# A Nanobody Against a Schistosome Dynein Light Chain

A glutamate projects from a helix of the Schistosomatidae dynein light chain, its charged tip lying close to a methionine and a phenylalanine. The nanobody examined here covers this mixed polar and oily surface with its CDR1 and CDR2 loops, while CDR3 runs along the target's N-terminal segment.

Target sequence: MKEYEVAIINSSMPTDVEEYAAQAASEAINMDSDLSSIAHFIKRNFDRKYKTTWQCVVGKNFCGSFTHETGDFIHFKLENLTFLLFRSIKPKTQVLHTDSSSTQ

Starting nanobody: EVQLVESGGGVVQPGGSLRLSCAASGFTLSLYFMYWYRQAAGIERELIAAILDDGGTRYVDSVKGRFTISRDNSENTMYLQMNSLRAEDTGLYYCARPGPGDRDGRPIIALIWGQGTLVTVSS

All structures and outcomes are predictions, and none has been checked by experiment. Residues are numbered sequentially along each chain, without an antibody scheme, which makes the target's glutamate Glu27. Every mutation is in the binder, and each mutant is built from and compared with the working design, the best sequence so far.

## CDR3 and the patch around target Glu27

The mutation p.Leu111Pro leaves predicted affinity about the same. Leucine at this position, late in CDR3, has no steady partner, whereas proline rests against target Met1. Touching the tip of the target chain brings no evident benefit, and leucine stays.

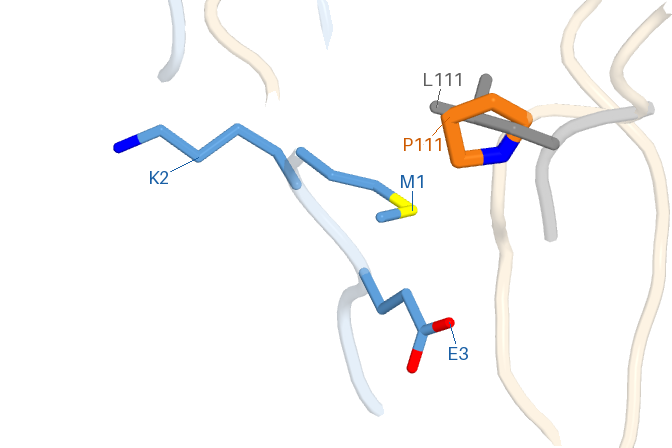
The p.Leu111Pro site beside target Met1, Lys2 and Glu3, with the old side chain gray, the new one orange and target residues blue. Only one of the repeated predictions is pictured each time, with dashes for its possible hydrogen bonds; the discussion ignores those that don't recur across predictions.

With p.Arg58Lys, the modelled interaction gets weaker. Arg58 in CDR2 forms a salt bridge with target Glu27 and lies against Met31, but the lysine mutant cannot be placed reliably. Since both side chains are positive, arginine's longer reach or its broad guanidinium group probably matters.

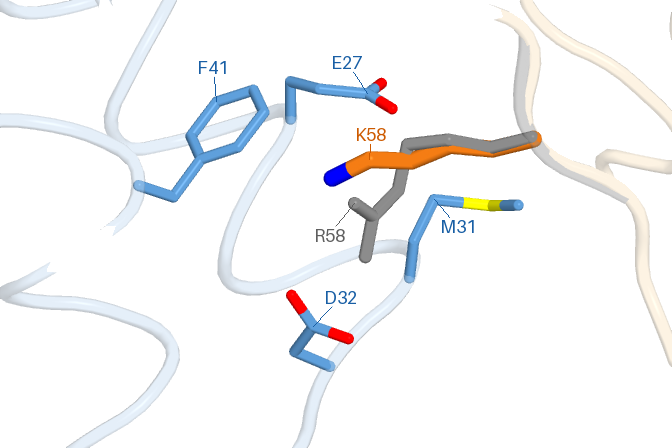
The p.Arg58Lys mutant laid onto the working design's pose, near target Glu27, Met31, Asp32 and Phe41.

Predicted affinity is higher after p.Gly101Phe. Glycine makes no lasting contact, while phenylalanine packs against target Glu18, Glu19 and Ala22 and adds a backbone hydrogen bond to Glu19. Elsewhere, binder Arg58 reaches target Phe41 and binder Ile109 reaches target Leu78, although binder Arg103 loses its salt bridge to target Glu3. Covering more of the helix plausibly outweighs that loss. This mutant becomes the working design.

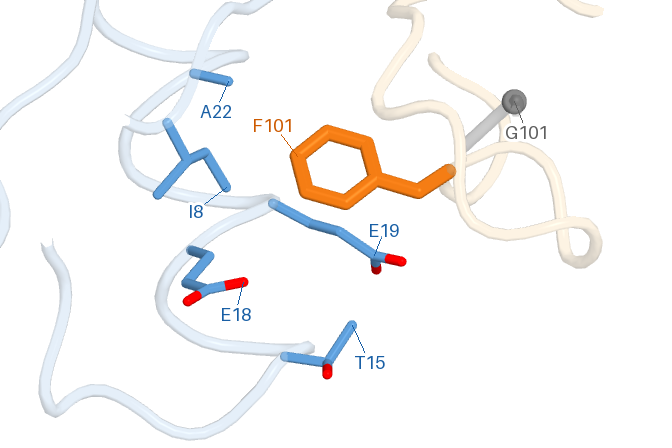
The p.Gly101Phe site with target Glu18, Glu19 and Ala22.

The p.Ala110His mutant is level with the working design by the score. Both side chains sit against target Glu3, so the larger ring finds no new partner, and binder Leu47 slips away from target Asn30. Alanine is retained.

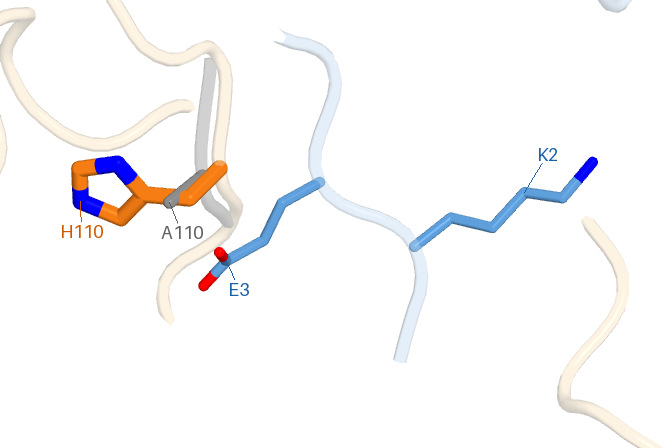
The p.Ala110His site beside target Lys2 and Glu3.

Introducing p.Pro107Tyr makes little difference to predicted affinity, and it is not kept. Either residue packs against target Val6 and Ile8 and shares a main-chain hydrogen bond with Val6, though binder Ile109 loses target Leu78 in the mutant. A bond between backbones needs no particular side chain, which may explain the tolerance.

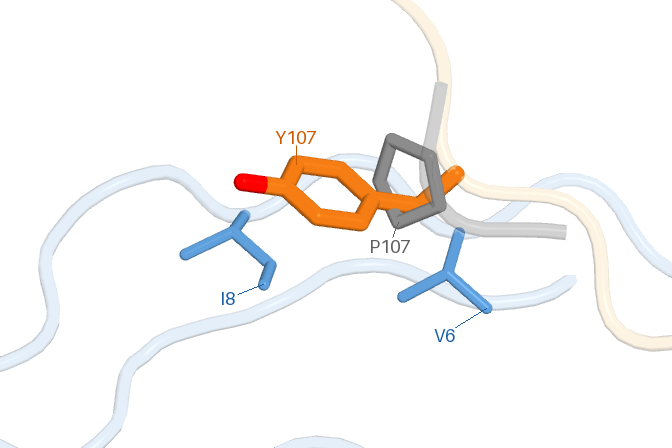
The p.Pro107Tyr site with target Val6 and Ile8.

The p.Arg58Tyr mutant is far inferior by the score. In the working design, the arginine bridges to target Glu27 and Asp32 while packing against Glu27, Met31 and Phe41. Tyrosine yields no dependable pose. Its ring might suit the nonpolar neighbours, but it cannot balance the acids.

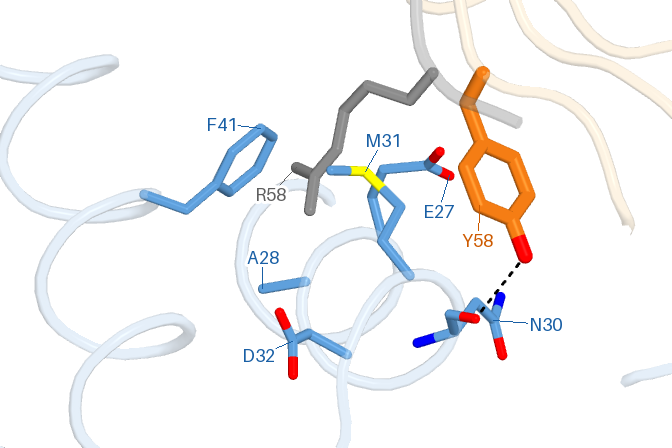
The p.Arg58Tyr site among target Glu27, Met31, Asp32 and Phe41.

For p.Arg58Ile, predicted affinity is far lower. The binder's placement is again uncertain, and a short, branched hydrocarbon could reproduce neither salt bridge. Hydrophobicity alone appears insufficient here, so arginine remains.

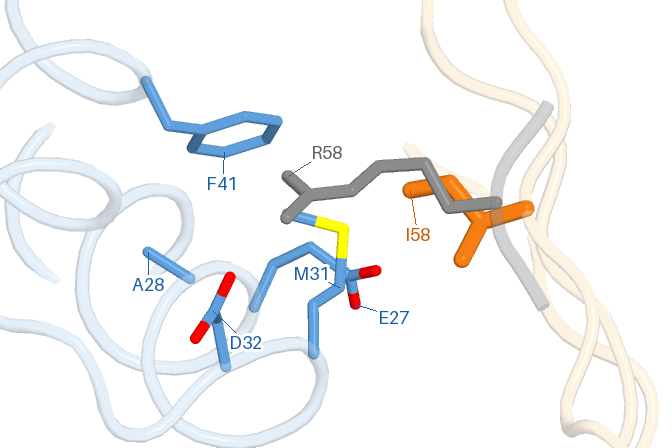
The p.Arg58Ile site facing target Glu27, Met31, Asp32 and Phe41.

## The helical face at target Glu19 and Tyr20

The mutation p.Phe101Asn weakens the modelled interaction. The small, polar asparagine keeps none of phenylalanine's contacts with target Glu18, Glu19 and Ala22. Binder Pro100 and Leu111 pick up target Glu19 and Met1, respectively, but contacts with target Asn30, Asp32 and Leu78 lapse. Together with the glycine result, this suggests that a large nonpolar side chain helps here, and phenylalanine is kept.

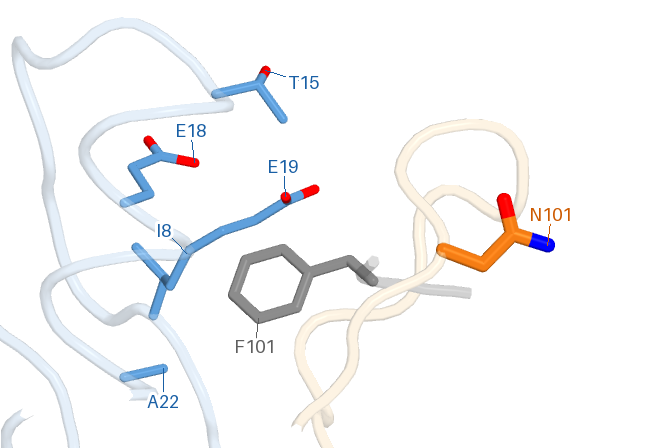
The p.Phe101Asn site with target Glu18, Glu19 and Ala22.

After p.Asp53Arg, predicted affinity is much lower. Asp53 in CDR2 packs against target Tyr20, hydrogen-bonds to it and pairs with target Lys49. The mutant has no trustworthy pose, probably because it brings a bulky positive group toward target Arg48 and Lys49. Aspartate stays.

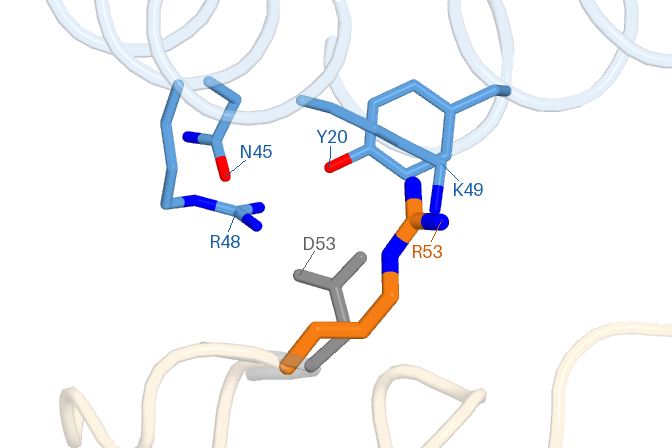
The p.Asp53Arg mutant laid onto the working design's pose, near target Tyr20, Arg48 and Lys49.

The double mutant p.Pro100Leu/p.Pro107Lys is superior by the score and becomes the working design. Binder Pro100 only grazes target Glu19, whereas leucine packs against Val6 and Glu19 and makes a backbone hydrogen bond to the latter. Binder Lys107 preserves proline's contacts with target Val6 and Ile8.

The pose also shifts. Target Glu19 gains a hydrogen bond from binder Tyr32 and a salt bridge from binder Arg97, and binder Phe33 forms a backbone hydrogen bond with target Gln23. In exchange, binder Leu47 leaves target Asn30 and Met31, and binder Arg58 releases target Asp32. Removing the prolines may let CDR3 settle differently, but neither mutation can be credited alone.

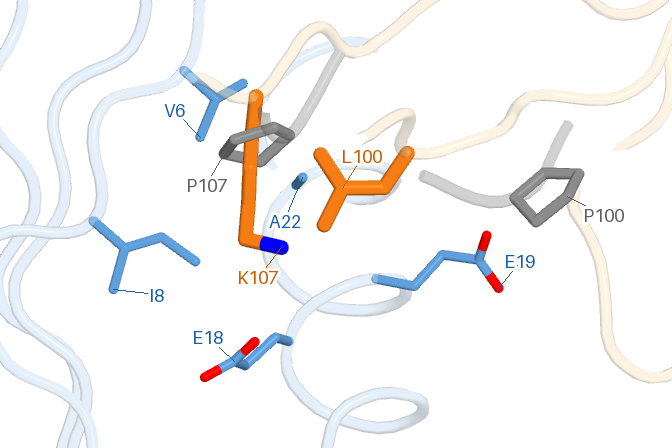
The p.Pro100Leu/p.Pro107Lys sites with target Val6, Ile8, Glu18 and Glu19.

## CDR1 and CDR2 across the helices

In this new background, p.Arg58Ile makes the modelled interaction far weaker. Isoleucine merely brushes target Glu27 and Met31, where arginine provides a salt bridge and packing. Binder Phe33 also loses its hydrogen bond to target Gln23, and binder Leu52 parts from Glu27. The arginine, which is retained, seems to help seat its neighbours.

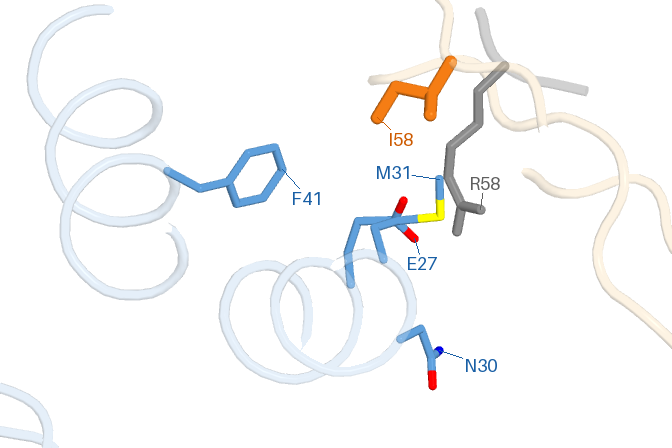
The p.Arg58Ile site with target Glu27, Asn30, Met31 and Phe41.

Predicted affinity is essentially unchanged by p.Leu31Val. Leucine in CDR1 skims target Tyr20 and Lys49, and valine skims only Lys49. Such marginal contact probably leaves little to lose, and the working design keeps leucine.

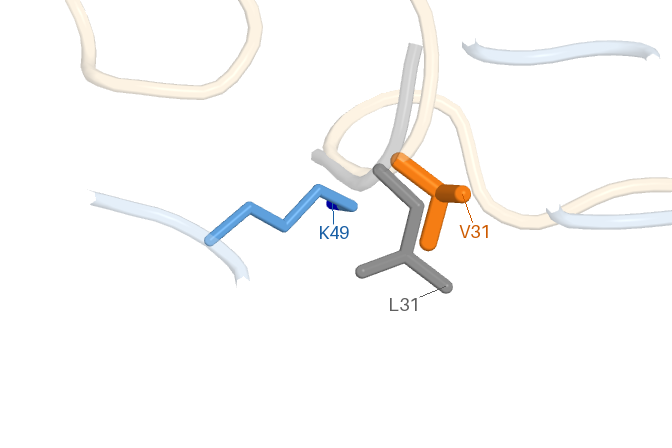
The p.Leu31Val site beside target Lys49.

With p.Phe33Leu, the design is far inferior by the score. Phe33 in CDR1 spans target Tyr20, Gln23, Ala24, Glu27 and Phe41, while the leucine mutant cannot be positioned with confidence. Leucine is also hydrophobic, so the size and flatness of the ring are the likely advantages. Phenylalanine remains.

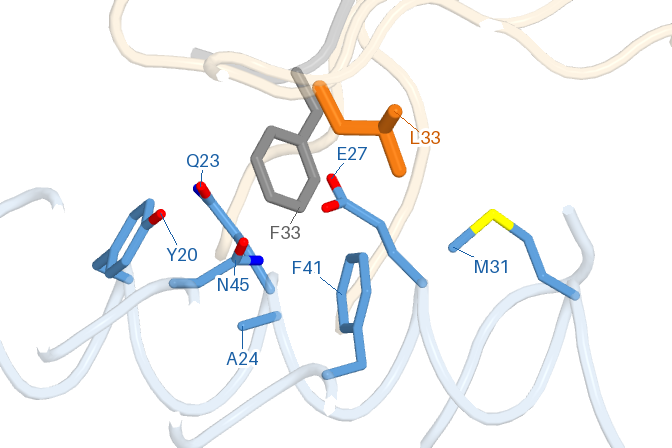
The p.Phe33Leu site among target Tyr20, Gln23, Ala24, Glu27 and Phe41.

The pair p.Leu31Asp/p.Asp53Asn gives much lower predicted affinity and is set aside. Binder Asp31 turns a glancing contact into a salt bridge with target Lys49, and binder Tyr32 gains packing against target Gln23. However, binder Asn53 only leans on target Tyr20, without aspartate's hydrogen bond or its salt bridges to Arg48 and Lys49. The negative charge seems better placed at position 53, although the two effects are not separated.

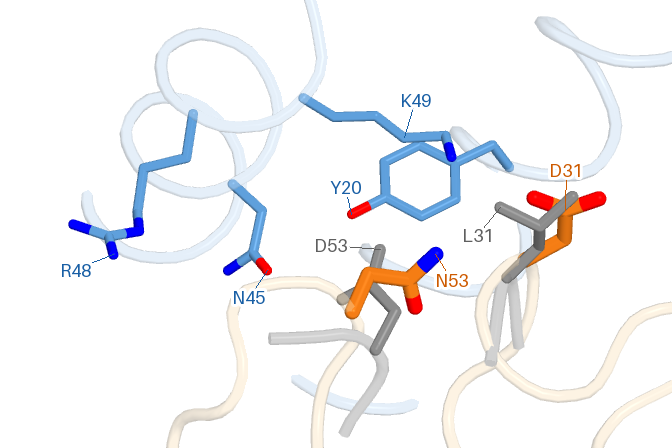
The p.Leu31Asp/p.Asp53Asn sites with target Tyr20, Arg48 and Lys49.

The modelled interaction gets much weaker with p.Phe33Tyr/p.Arg58Gln. Binder Tyr33 keeps most of the ring's contacts, losing target Ala24 and adding a hydrogen bond to Asn45. Neutral Gln58 in the binder scarcely reaches target Glu27 and Met31. Binder Leu52 also loses target Glu27 and Phe41, while binder Ile108 gains target Tyr4. The missing salt bridge fits the other results at position 58, leaving tyrosine's own effect unknown. Neither mutation is kept.

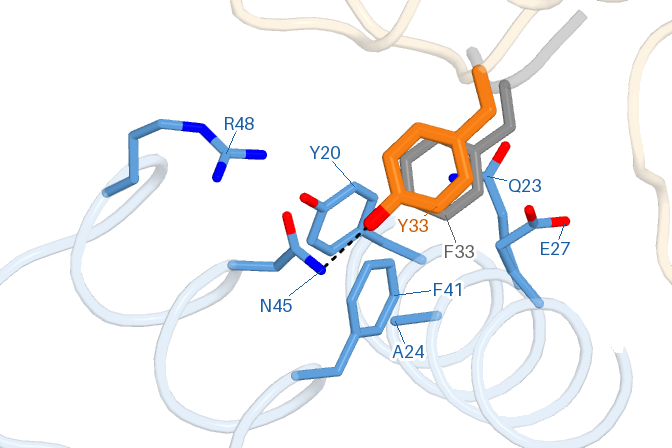
The p.Phe33Tyr site with target Tyr20, Gln23, Glu27, Phe41 and Asn45.

## CDR3 along the target's N-terminal segment

The mutation p.Ile109Phe gives far higher predicted affinity and enters the working design. Both residues share a main-chain hydrogen bond with target Tyr4 and pack against Ala22, Gln23 and Ser26, and phenylalanine actually gives up packing with Tyr4 and Val6. Binder Tyr32 gains packing against target Glu19, while binder Tyr35 loses it against Glu27. The ring may fit the helix more snugly, but the contacts do not explain so large a gain.

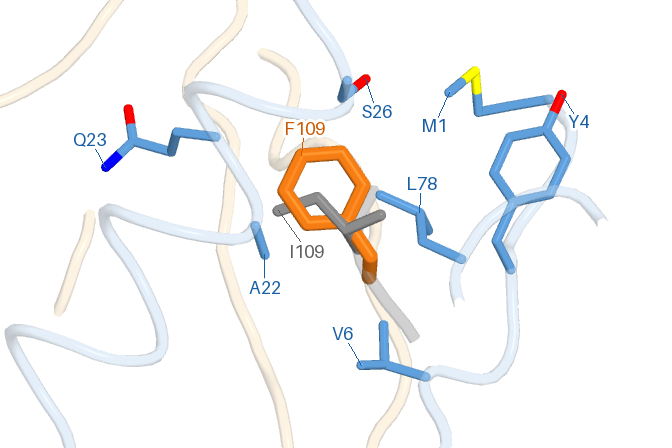
The p.Ile109Phe site among target Tyr4, Val6, Ala22, Gln23 and Ser26.

By the score, p.Arg103Leu roughly ties with the working design and is not adopted. Binder Arg103 pairs with target Glu3 in this background, whereas leucine finds no stable contact. This salt bridge appears dispensable, perhaps because water competes for charges near the chain's end.

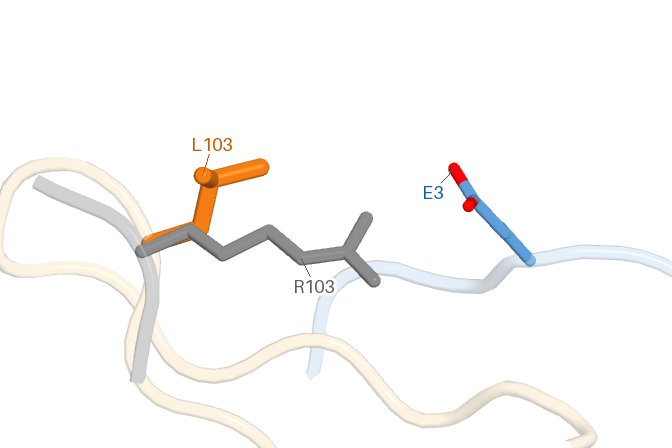
The p.Arg103Leu site beside target Glu3.

The p.Asp53Gln/p.Phe109Ile mutant is far inferior by the score. Binder Gln53 hydrogen-bonds to target Tyr20 but loses the packing there and the salt bridges to Arg48 and Lys49. Binder Ile109 recovers its earlier contacts and adds target Met1. Meanwhile, binder Tyr32 separates from target Glu19, and binder Phe33 loses its hydrogen bond to target Gln23. Restoring isoleucine undoes a large gain, so the cost of glutamine cannot be judged separately.

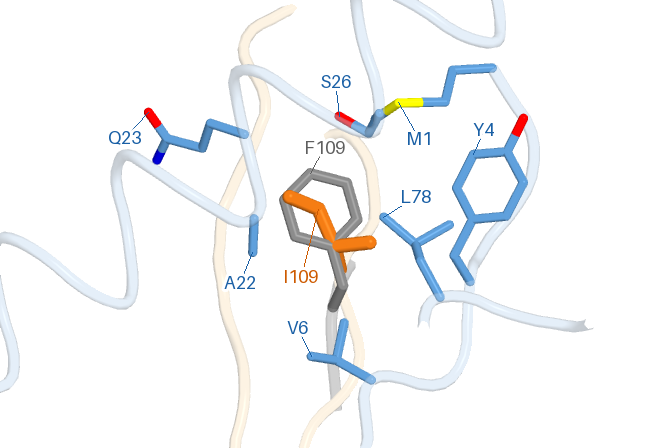
The p.Phe109Ile site with target Met1, Tyr4, Val6, Ala22, Gln23 and Ser26.

## The whole interface

The best design overall carries p.Pro100Leu/p.Gly101Phe/p.Pro107Lys/p.Ile109Phe. Its interface is modelled with confidence, and its predicted affinity is far higher than that of the starting nanobody.

Final sequence: EVQLVESGGGVVQPGGSLRLSCAASGFTLSLYFMYWYRQAAGIERELIAAILDDGGTRYVDSVKGRFTISRDNSENTMYLQMNSLRAEDTGLYYCARPGLFDRDGRKIFALIWGQGTLVTVSS

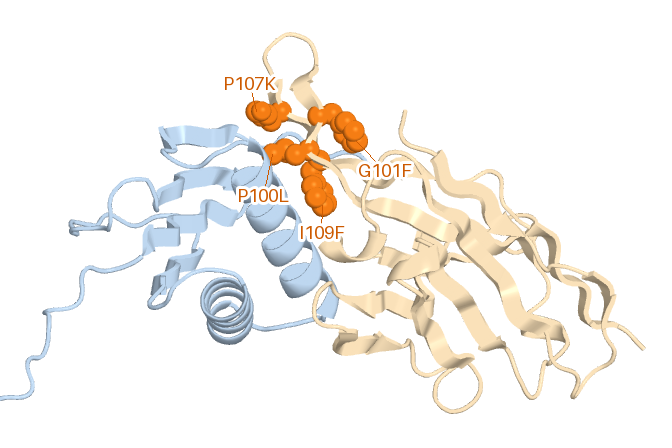
The final complex, with the target pale blue, the binder pale orange and side chains that differ from the start as orange spheres.

The predictions favor a binder that sets aromatic rings against the target's helical face and matches the charges beside them. Phenylalanine is preferred to leucine at binder position 33 and to isoleucine at 109. Position 58 calls for arginine opposite target Glu27, and position 53 for aspartate opposite target Tyr20, Arg48 and Lys49.

In CDR3, Leu100 and Lys107 are favored as a pair, and the backbone at 107 and 109 bonds to target Val6 and Tyr4. Phenylalanine at 101 outperforms glycine and asparagine before the pose shifts, although it is not among the final contacts. Binder positions 31, 103, 110 and 111 tolerate the single mutations tried without benefiting from them. The changes to avoid are trading the favored rings for smaller side chains, reversing or probably even neutralizing the charge at 53, and replacing binder Arg58, even with lysine.